Nanobody variants against a bacterial ribonuclease inhibitor

The target is a ribonuclease inhibitor from bacteria. Its binding site spans helices and adjoining loops, with acidic, nonpolar and basic patches.

Target sequence: MEIFRVDGAAIASIDDLYEQLNDLLMTGEDWRMGASLDALDDVLYRFESAPEPAAMFIWADHERSRQALGVAATREWLQGKLDRPGVFDDQRIRRQLTALAAGSGPTYFDLVVEVFAGHPGVRLELR

Starting nanobody (VHH): QVQLVETGGGLVQPGGSLRLSCTASGFTFRYGLDHWVRQAPGKGLEWLSSIFYSGIFTSYADSVKGRFTISRDNAKNTLYLQMNSLQPDDTAVYFCAREPRDEGGPLQDYWGQGTQVTVSS

Computed backbone of the complex, before any changes:
């Protein structure tokens, strides 16, 4: 079982998260994943074939990452999708923004946790 | 190839209940946002409800809030819509839709064939 340590205190943005994940997961590769949930989901499939978890991610100081990837960062990220007309379903993005503002929708941090939860070959520990 | 199949539709009297199911097969999408939408005769698509992979985050259109409940069973790769207090205005073809990609296109990336719900006395 491989152990990956995420330094949550050093994550101040979505880009910071993916810089760490690339450093942890893409060492020895001649490419890097893009800063997206889709890219993370694709890369995590490398751990799927084990009869037990093949990887454990220890997210140290995760509450600082949660705050940095919280409501404000998520709103900015969703607004960026609206700023690209015709690429995304604007009504869906606006519903996500409304739920976020009401405290009932997921933040970017929550969405990252959702990606890890979808991979039984990966264990995520929030510390 | 991703395939979505809706079941559970039928004829029901006003005030009745139905439970719709949507089973997905093909390449596994383990995160994303799943939806129920409907299309009444001669009308456009109406979004009804959404749920994220964990089942913790859900949302509902005002027209169905309190009457409909979305849920999922990830072990069976199945999405559910429990519909209570059905009214004639709920008559429509009901579709599940899966949005497995953050950078993907419109809501309708993956669609089922739909299941007919008819509410009539």
């Amino acid at each position: 079982m491989e152990i990956f340590r995420v330094d949550g205190a050093a994550i101040a943005s979505i880009d910071d998260l993916y810089e760490q994940l690339n450093d942890l997961l893409m060492t020895g590769e001649d490419w890097r994943m893009g800063a997206s949930l889709d890219a993370l989901d694709d890369v995590l499939y490398r751990f799927e074939s084990a009869p037990e978890p093949a990887a454990m991610f220890i997210w140290a100081d995760h509450e600082r990452s949660r705050q940095a990837l919280g409501v404000a960062a998520t709103r900015e990220w969703l607004q960026g999708k609206l700023d690209r007309p015709g690429v995304f379903d604007d009504q869906r993005i606006r519903r996500q923004l409304t739920a976020l503002a009401a405290g009932s929708g997921p933040t970017y941090f929550d969405l990252v946790v959702e990606v890890f939860a979808g991979h039984p070959g990966v264990r995520l520990e929030l510390r | 190839q991703v395939q979505l199949v809706e079941t559970g539709g039928g004829l029901v009297q006003p005030g009745g209940s139905l439970r719709l199911s949507c089973t997905a097969s093909g390449f596994t999408f383990r995160y994303g946002l799943d939806h129920w939408v409907r299309q009444a005769p001669g009308k456009g698509l109406e979004w009804l409800s959404s749920i994220f992979y964990s089942g913790i985050f859900t949302s509902y259109a005002d027209s169905v809030k309190g009457r409909f409940t979305i849920s999922r069973d990830n072990a069976k790769n199945t999405l559910y819509l429990q519909m209570n207090s059905l009214q004639p205005d709920d008559t429509a073809v009901y579709f599940c839709a899966r949005e497995p990609r953050d950078e993907g296109g419109p809501l309708q990336d993956y669609w089922g064939q739909g299941t007919q719900v008819t509410v009539s006395s």

All structures and changes in binding here come from computation, not experiment. Residues are numbered sequentially along each chain, not by an antibody scheme. Each candidate is made from, and compared with, the best design so far, called the reference.

1. In the binder's CDR2, F52 rests against target P106 and L111. What does F52M do? It is predicted to weaken binding, so the starting design remains the reference. The candidate has no reliable modelled pose, but a flexible methionine may cover this nonpolar patch less well than a flat ring.

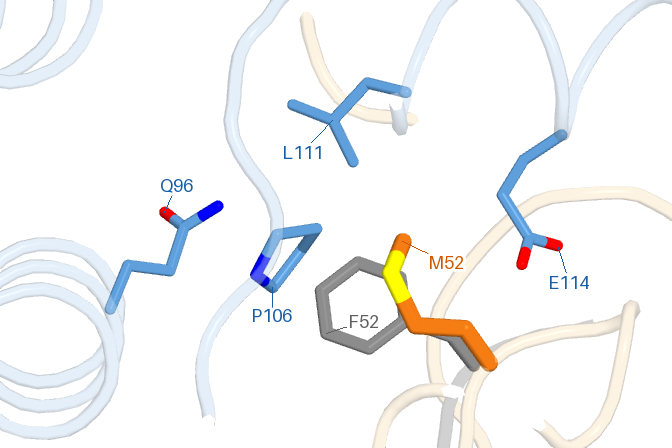
F52M near target Q96, P106, L111 and E114, with the old side chain gray, the new one orange and target residues blue. Each close-up shows one of several predicted models, with close polar atoms joined by dashes; the text goes by what most predictions agree on, which may be fewer bonds.

2. Binder T28, in CDR1, makes no lasting contact with the target. Does T28I matter? The calculation disfavors it. Isoleucine forms no stable contact either, so the contacts leave this result unexplained.

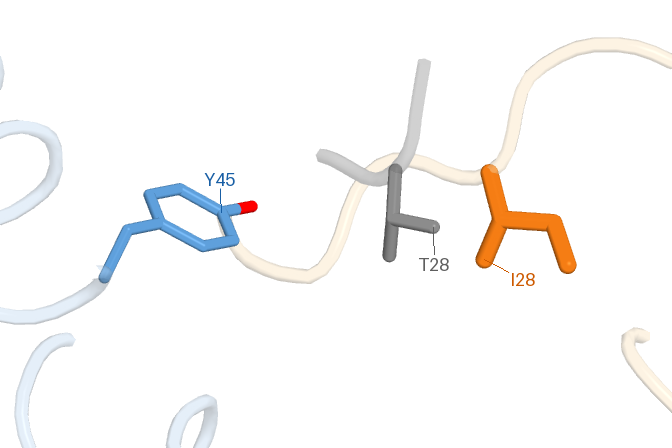
T28I beside target Y45.

3. Binder F57 in CDR2 lies against target G105, P106 and D110, while E99 in CDR3 forms a salt bridge with target R92. How does F57R+E99R fare? Predicted binding is much weaker. No trustworthy pose emerges, and with an aromatic ring removed and a charge reversed together, this candidate cannot show which edit is responsible.

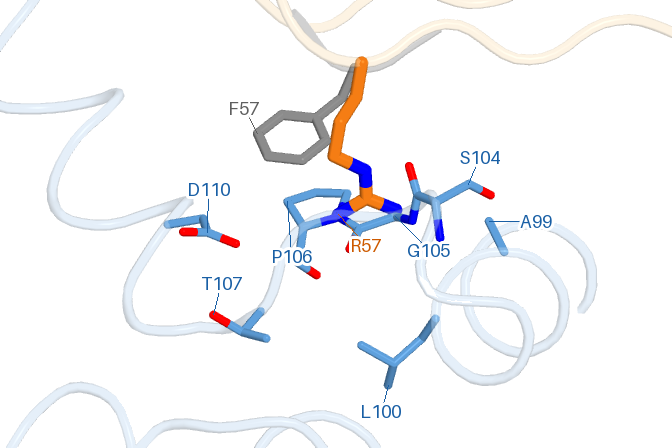
F57R laid onto the earlier design's pose, near target G105, P106 and D110.

4. What if F57S alone replaces the ring that covers target G105, P106 and D110? This edit is strongly disfavored by the calculation. The binder again cannot be placed with confidence. Glycine and proline offer a shallow surface that suits an aromatic face, and serine is probably too small and polar to cover it.

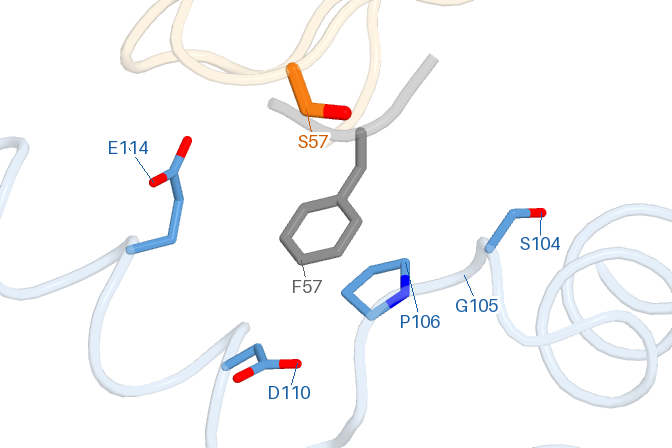
F57S with target S104, G105, P106, D110 and E114.

5. Binder L107 in CDR3 only grazes target D89, R92 and R95. What follows from L107E? The edit is predicted to strengthen binding, and the candidate becomes the reference. Glutamate finds no consistent partner, so no direct contact explains the gain. Its charge might suit the nearby arginines or tolerate exposure to water better.

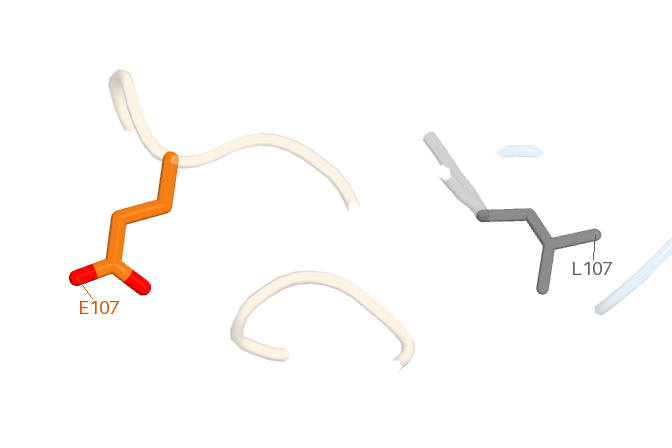
L107E with the old binder laid onto the new pose and no target residue close enough to draw.

6. In CDR2, binder Y53 contacts target A117 and G118 and hydrogen bonds through its backbone to target E114. How does Y53V compare? The calculation disfavors it by a wide margin. Valine keeps the backbone bond, and both it and binder F52 now lean on target E114, but the contacts with A117 and G118 are gone. The short, branched side chain probably cannot reach that end of the target helix.

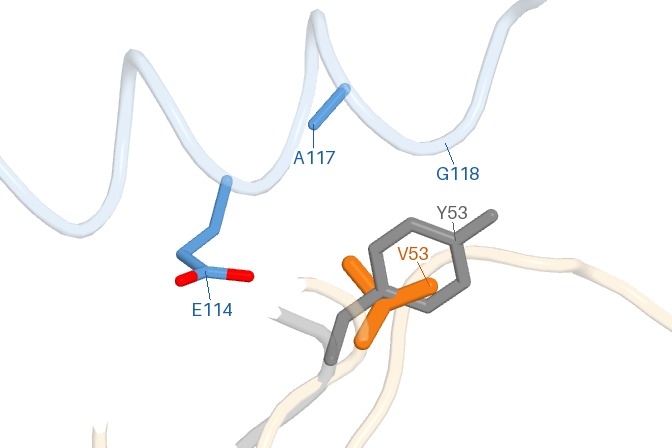
Y53V with target E114, A117 and G118.

7. In the current reference, binder R30 in CDR1 forms a salt bridge with target D41 and both touches and hydrogen bonds to target Y45. Binder T58 in CDR2 just brushes target S104. What is the effect of R30I+T58S? The pair is predicted to weaken binding. I30 touches target G118 instead, while S58 stays as peripheral as threonine. Losing arginine's polar contacts is the likelier cause, though the edits are not separated.

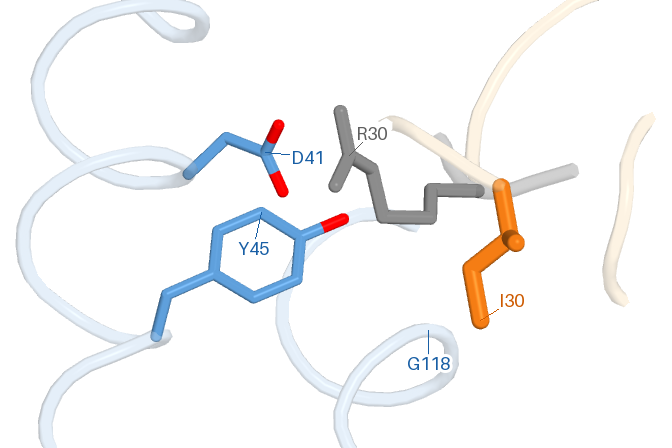
R30I with target D41, Y45 and G118.

8. Binder S54 in CDR2 hydrogen bonds to target E114 through both backbone and side chain, and binder E99 pairs with target R92. What does S54A+E99R do? It is favored by the calculation, and both edits join L107E in the reference. A54 keeps only the backbone bond, and R99 lies against target R92 despite their like charges. Binder L33 now touches R92 too, and binder D102 gains a salt bridge and a backbone hydrogen bond to it, while binder R101 and E103 give up some contacts around target D38. A rearranged CDR3 may outweigh the losses, but this comparison alone credits neither edit.

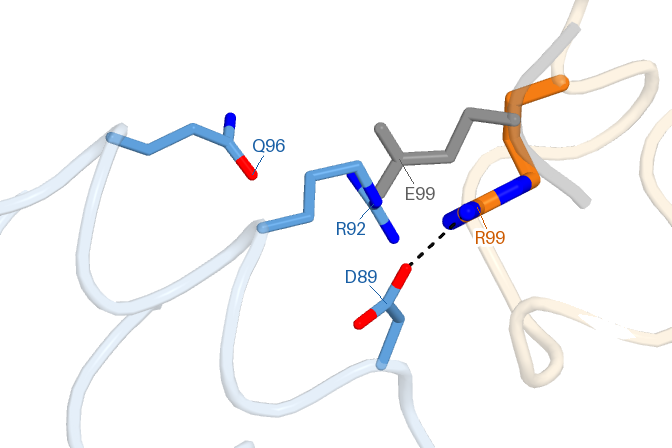
E99R with target D89, R92 and Q96.

9. Binder R99 adjoins target R92. Its CDR3 neighbor D102 forms salt bridges with target K81 and R92, touches W77, and makes backbone hydrogen bonds to D38 and R92. How does R99Y+D102A fare? A large loss of binding is predicted. Y99 hydrogen bonds to target R92, but A102 retains only the backbone bond to target D38. Binder E103 shifts from target F88 toward S36 and L37, and binder Y31 loses contacts with target L37 and D38. Removing the aspartate from its basic partners plausibly costs most, although the tyrosine may contribute.

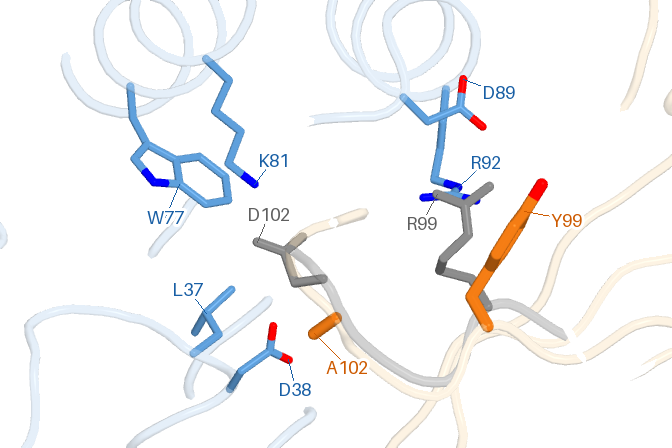
R99Y+D102A with target L37, D38, W77, K81, D89 and R92.

10. In CDR3, binder E103 touches target F88 and makes a backbone hydrogen bond to target D38, close to that residue's like charge. Binder G104 skims target V87, F88, D89 and R92. What comes of E103D+G104K? The calculation strongly disfavors it. D103 leaves target F88 for S36 and D38, and K104 makes only glancing contacts. Binder P106 slides from target D89 to G86 and V87, and binder D102 loses target W77. These shifts suggest a distorted loop, perhaps partly because lysine lacks glycine's backbone freedom.

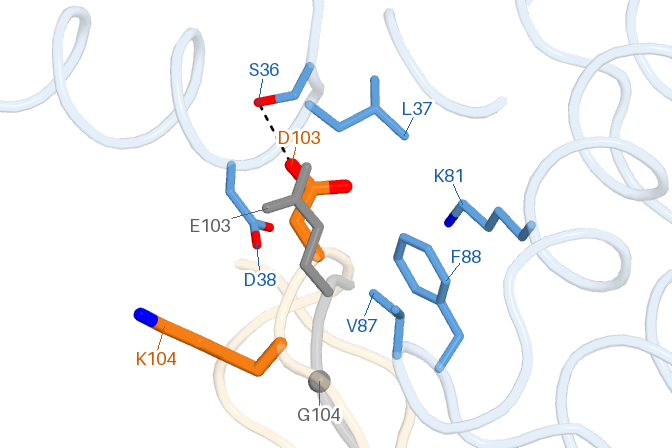
E103D+G104K with target S36, L37, D38, K81, V87 and F88.

11. What does E103D do alone, shortening the side chain that reaches target F88? It is predicted to weaken binding, though by less than the preceding pair, which suggests that G104K adds a cost there. Aspartate keeps the backbone bond and the charge opposition with target D38 but loses F88. Glutamate's extra methylene probably supplies the necessary reach.

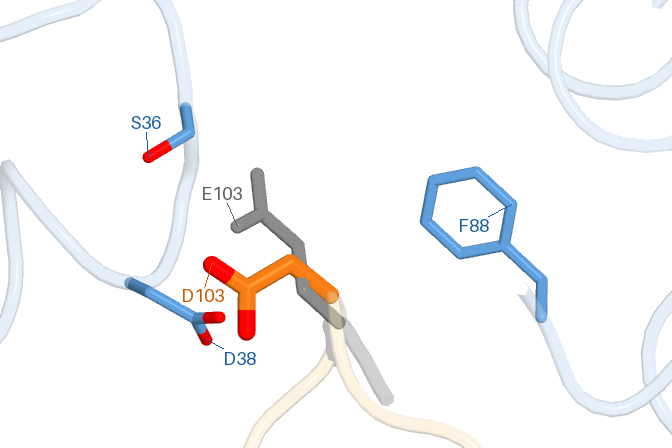
E103D with target S36, D38 and F88.

12. Binder F52 meets target P106 and L111, and binder E103 meets target D38 and F88. What happens with F52L+E103D? Computed binding falls sharply. There is no dependable pose to inspect. Since E103D alone costs less, leucine probably adds to the loss, consistent with position 52 preferring a ring to an aliphatic chain.

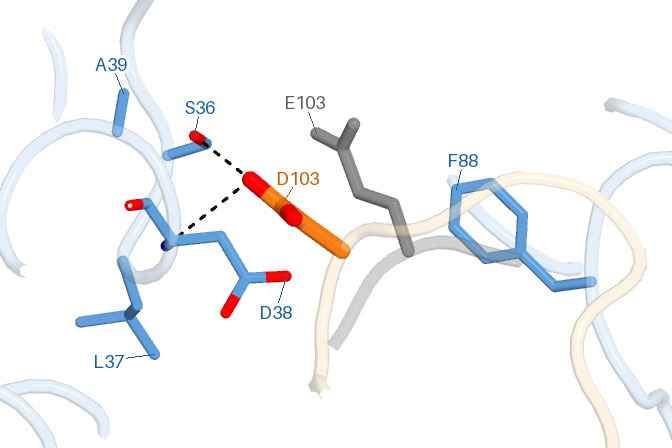
E103D with target S36, L37, D38, A39 and F88.

13. Binder Y31 in CDR1 nestles among target L37, D41 and V115 and hydrogen bonds to target D38. How does Y31L compare? It is disfavored by the calculation. Leucine touches all of these residues and adds a backbone hydrogen bond to D41, and binder R30 gains a salt bridge with target D42. Tyrosine's hydrogen bonds to D38 vanish, however, so the new contacts apparently do not make up for the ring and its hydroxyl.

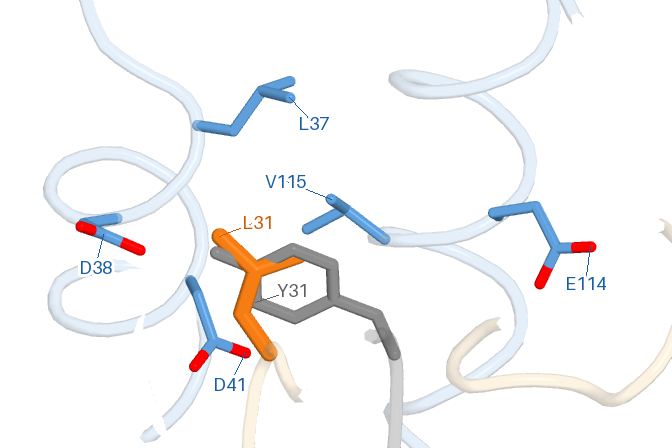
Y31L with target L37, D38, D41, E114 and V115.

14. Binder F57 covers target G105 and P106 and adjoins the acidic D110. What does F57K do there? It is predicted to weaken binding greatly. The binder adopts a different pose, in which lysine only brushes target Y45 and does not pair with D110. As with serine and arginine, a polar side chain seems a poor substitute for the ring, even with an opposite charge nearby.

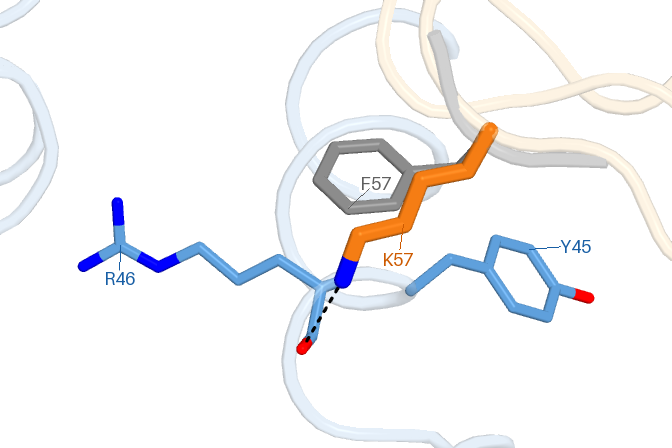
F57K with the old binder laid onto the new pose, near target Y45 and R46.

15. Binder A54 holds target E114 through its backbone alone. What is the effect of reverting it with A54S? The calculation favors the edit, and this candidate becomes the reference. Serine restores the side-chain hydrogen bond to E114, the likely source of the gain, and a like-charge approach between binder D109 and target D89 disappears. This design differs from candidate 5 only by E99R and ranks above it, so the gain in candidate 8 can now be assigned to E99R.

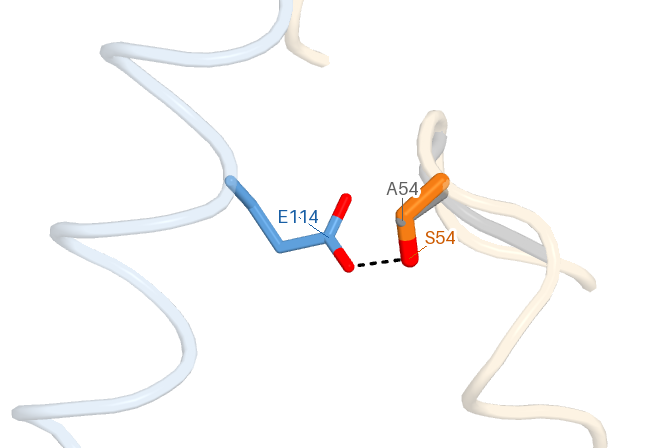
A54S beside target E114.

16. Binder R30 now touches target Y45, pairs with E48 and hydrogen bonds to the backbone of G118. Binder R101 in CDR3 forms salt bridges with target D38 and D42. How does R30S+R101F fare? Binding is predicted to weaken. S30 keeps only the Y45 contact. F101 makes a backbone bond to target D38 and settles on target L37, E114 and V115, while binder Y31 loses target D41 and V115 and binder D102 loses target W77. The new packing probably fails to repay the lost salt bridges, though neither edit is isolated.

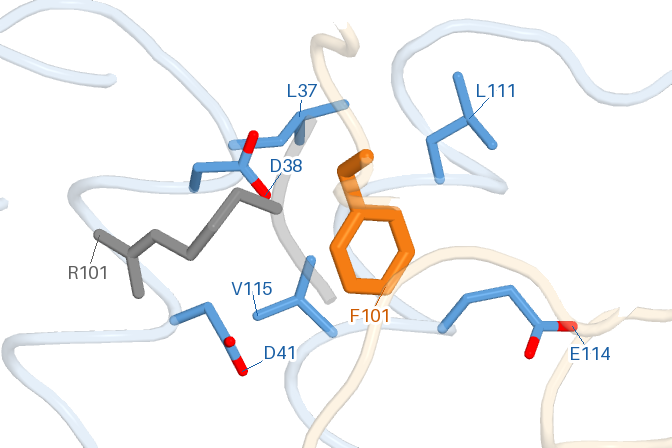
R101F with the old binder laid onto the new pose, near target L37, D38, E114 and V115.

17. Binder Y31 now lies against target L37, D41, E114 and V115, and binder E103 touches target F88 beside the like-charged D38. What does Y31L+E103L do? The pair is heavily disfavored by the calculation, and the reference stands. The pose is too uncertain to interpret. Y31L alone costs less in a slightly different background, which hints that E103L adds to the loss despite removing a charge repulsion.

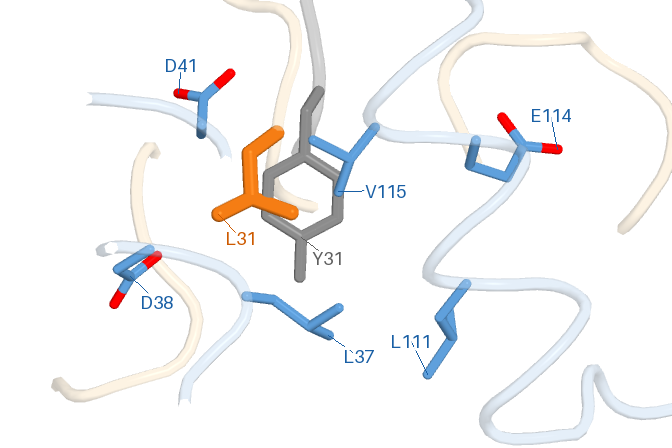
Y31L among target L37, D38, D41, L111, E114 and V115.

The best design is candidate 15, which carries E99R+L107E relative to the start. It is predicted to bind far more strongly than the starting design, and its interface is modelled with confidence.

Final sequence: QVQLVETGGGLVQPGGSLRLSCTASGFTFRYGLDHWVRQAPGKGLEWLSSIFYSGIFTSYADSVKGRFTISRDNAKNTLYLQMNSLQPDDTAVYFCARRPRDEGGPEQDYWGQGTQVTVSS

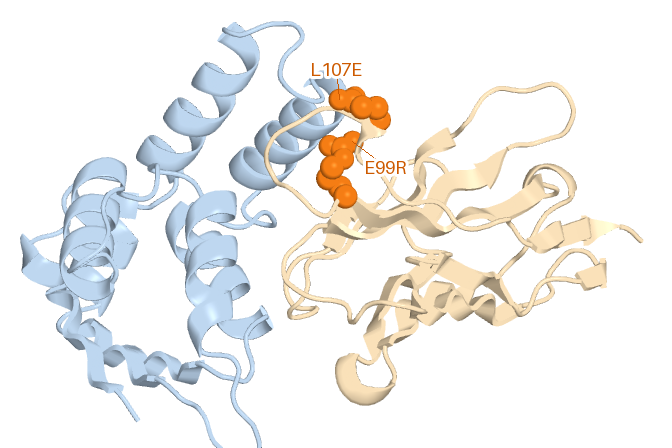
The final complex, with the target pale blue, the binder pale orange and side chains that differ from the start as orange spheres.

Against this target, the predictions favor aromatic side chains on the binder: F52 on target P106 and L111, Y53 on A117 and G118, F57 on G105 and P106, and Y31 on L37 and V115. Beside them, they favor a serine at binder position 54 to hydrogen bond with target E114.

Charged residues appear to carry much of the rest. Paired edits suggest keeping binder R30 and R101 for the target's acidic patch, and binder D102 for target K81. At binder position 103, glutamate reaches target F88 where aspartate does not. Arginine is favored over glutamate at binder position 99, where it pairs with target D89 in the final model despite the adjacent R92. Glutamate is favored over leucine at 107, and threonine over isoleucine at 28, both without a clear contact. The predictions argue against trading the rings for aliphatic or polar side chains, stripping the charges from binder positions 30, 101 and 102, or putting lysine in place of binder G104.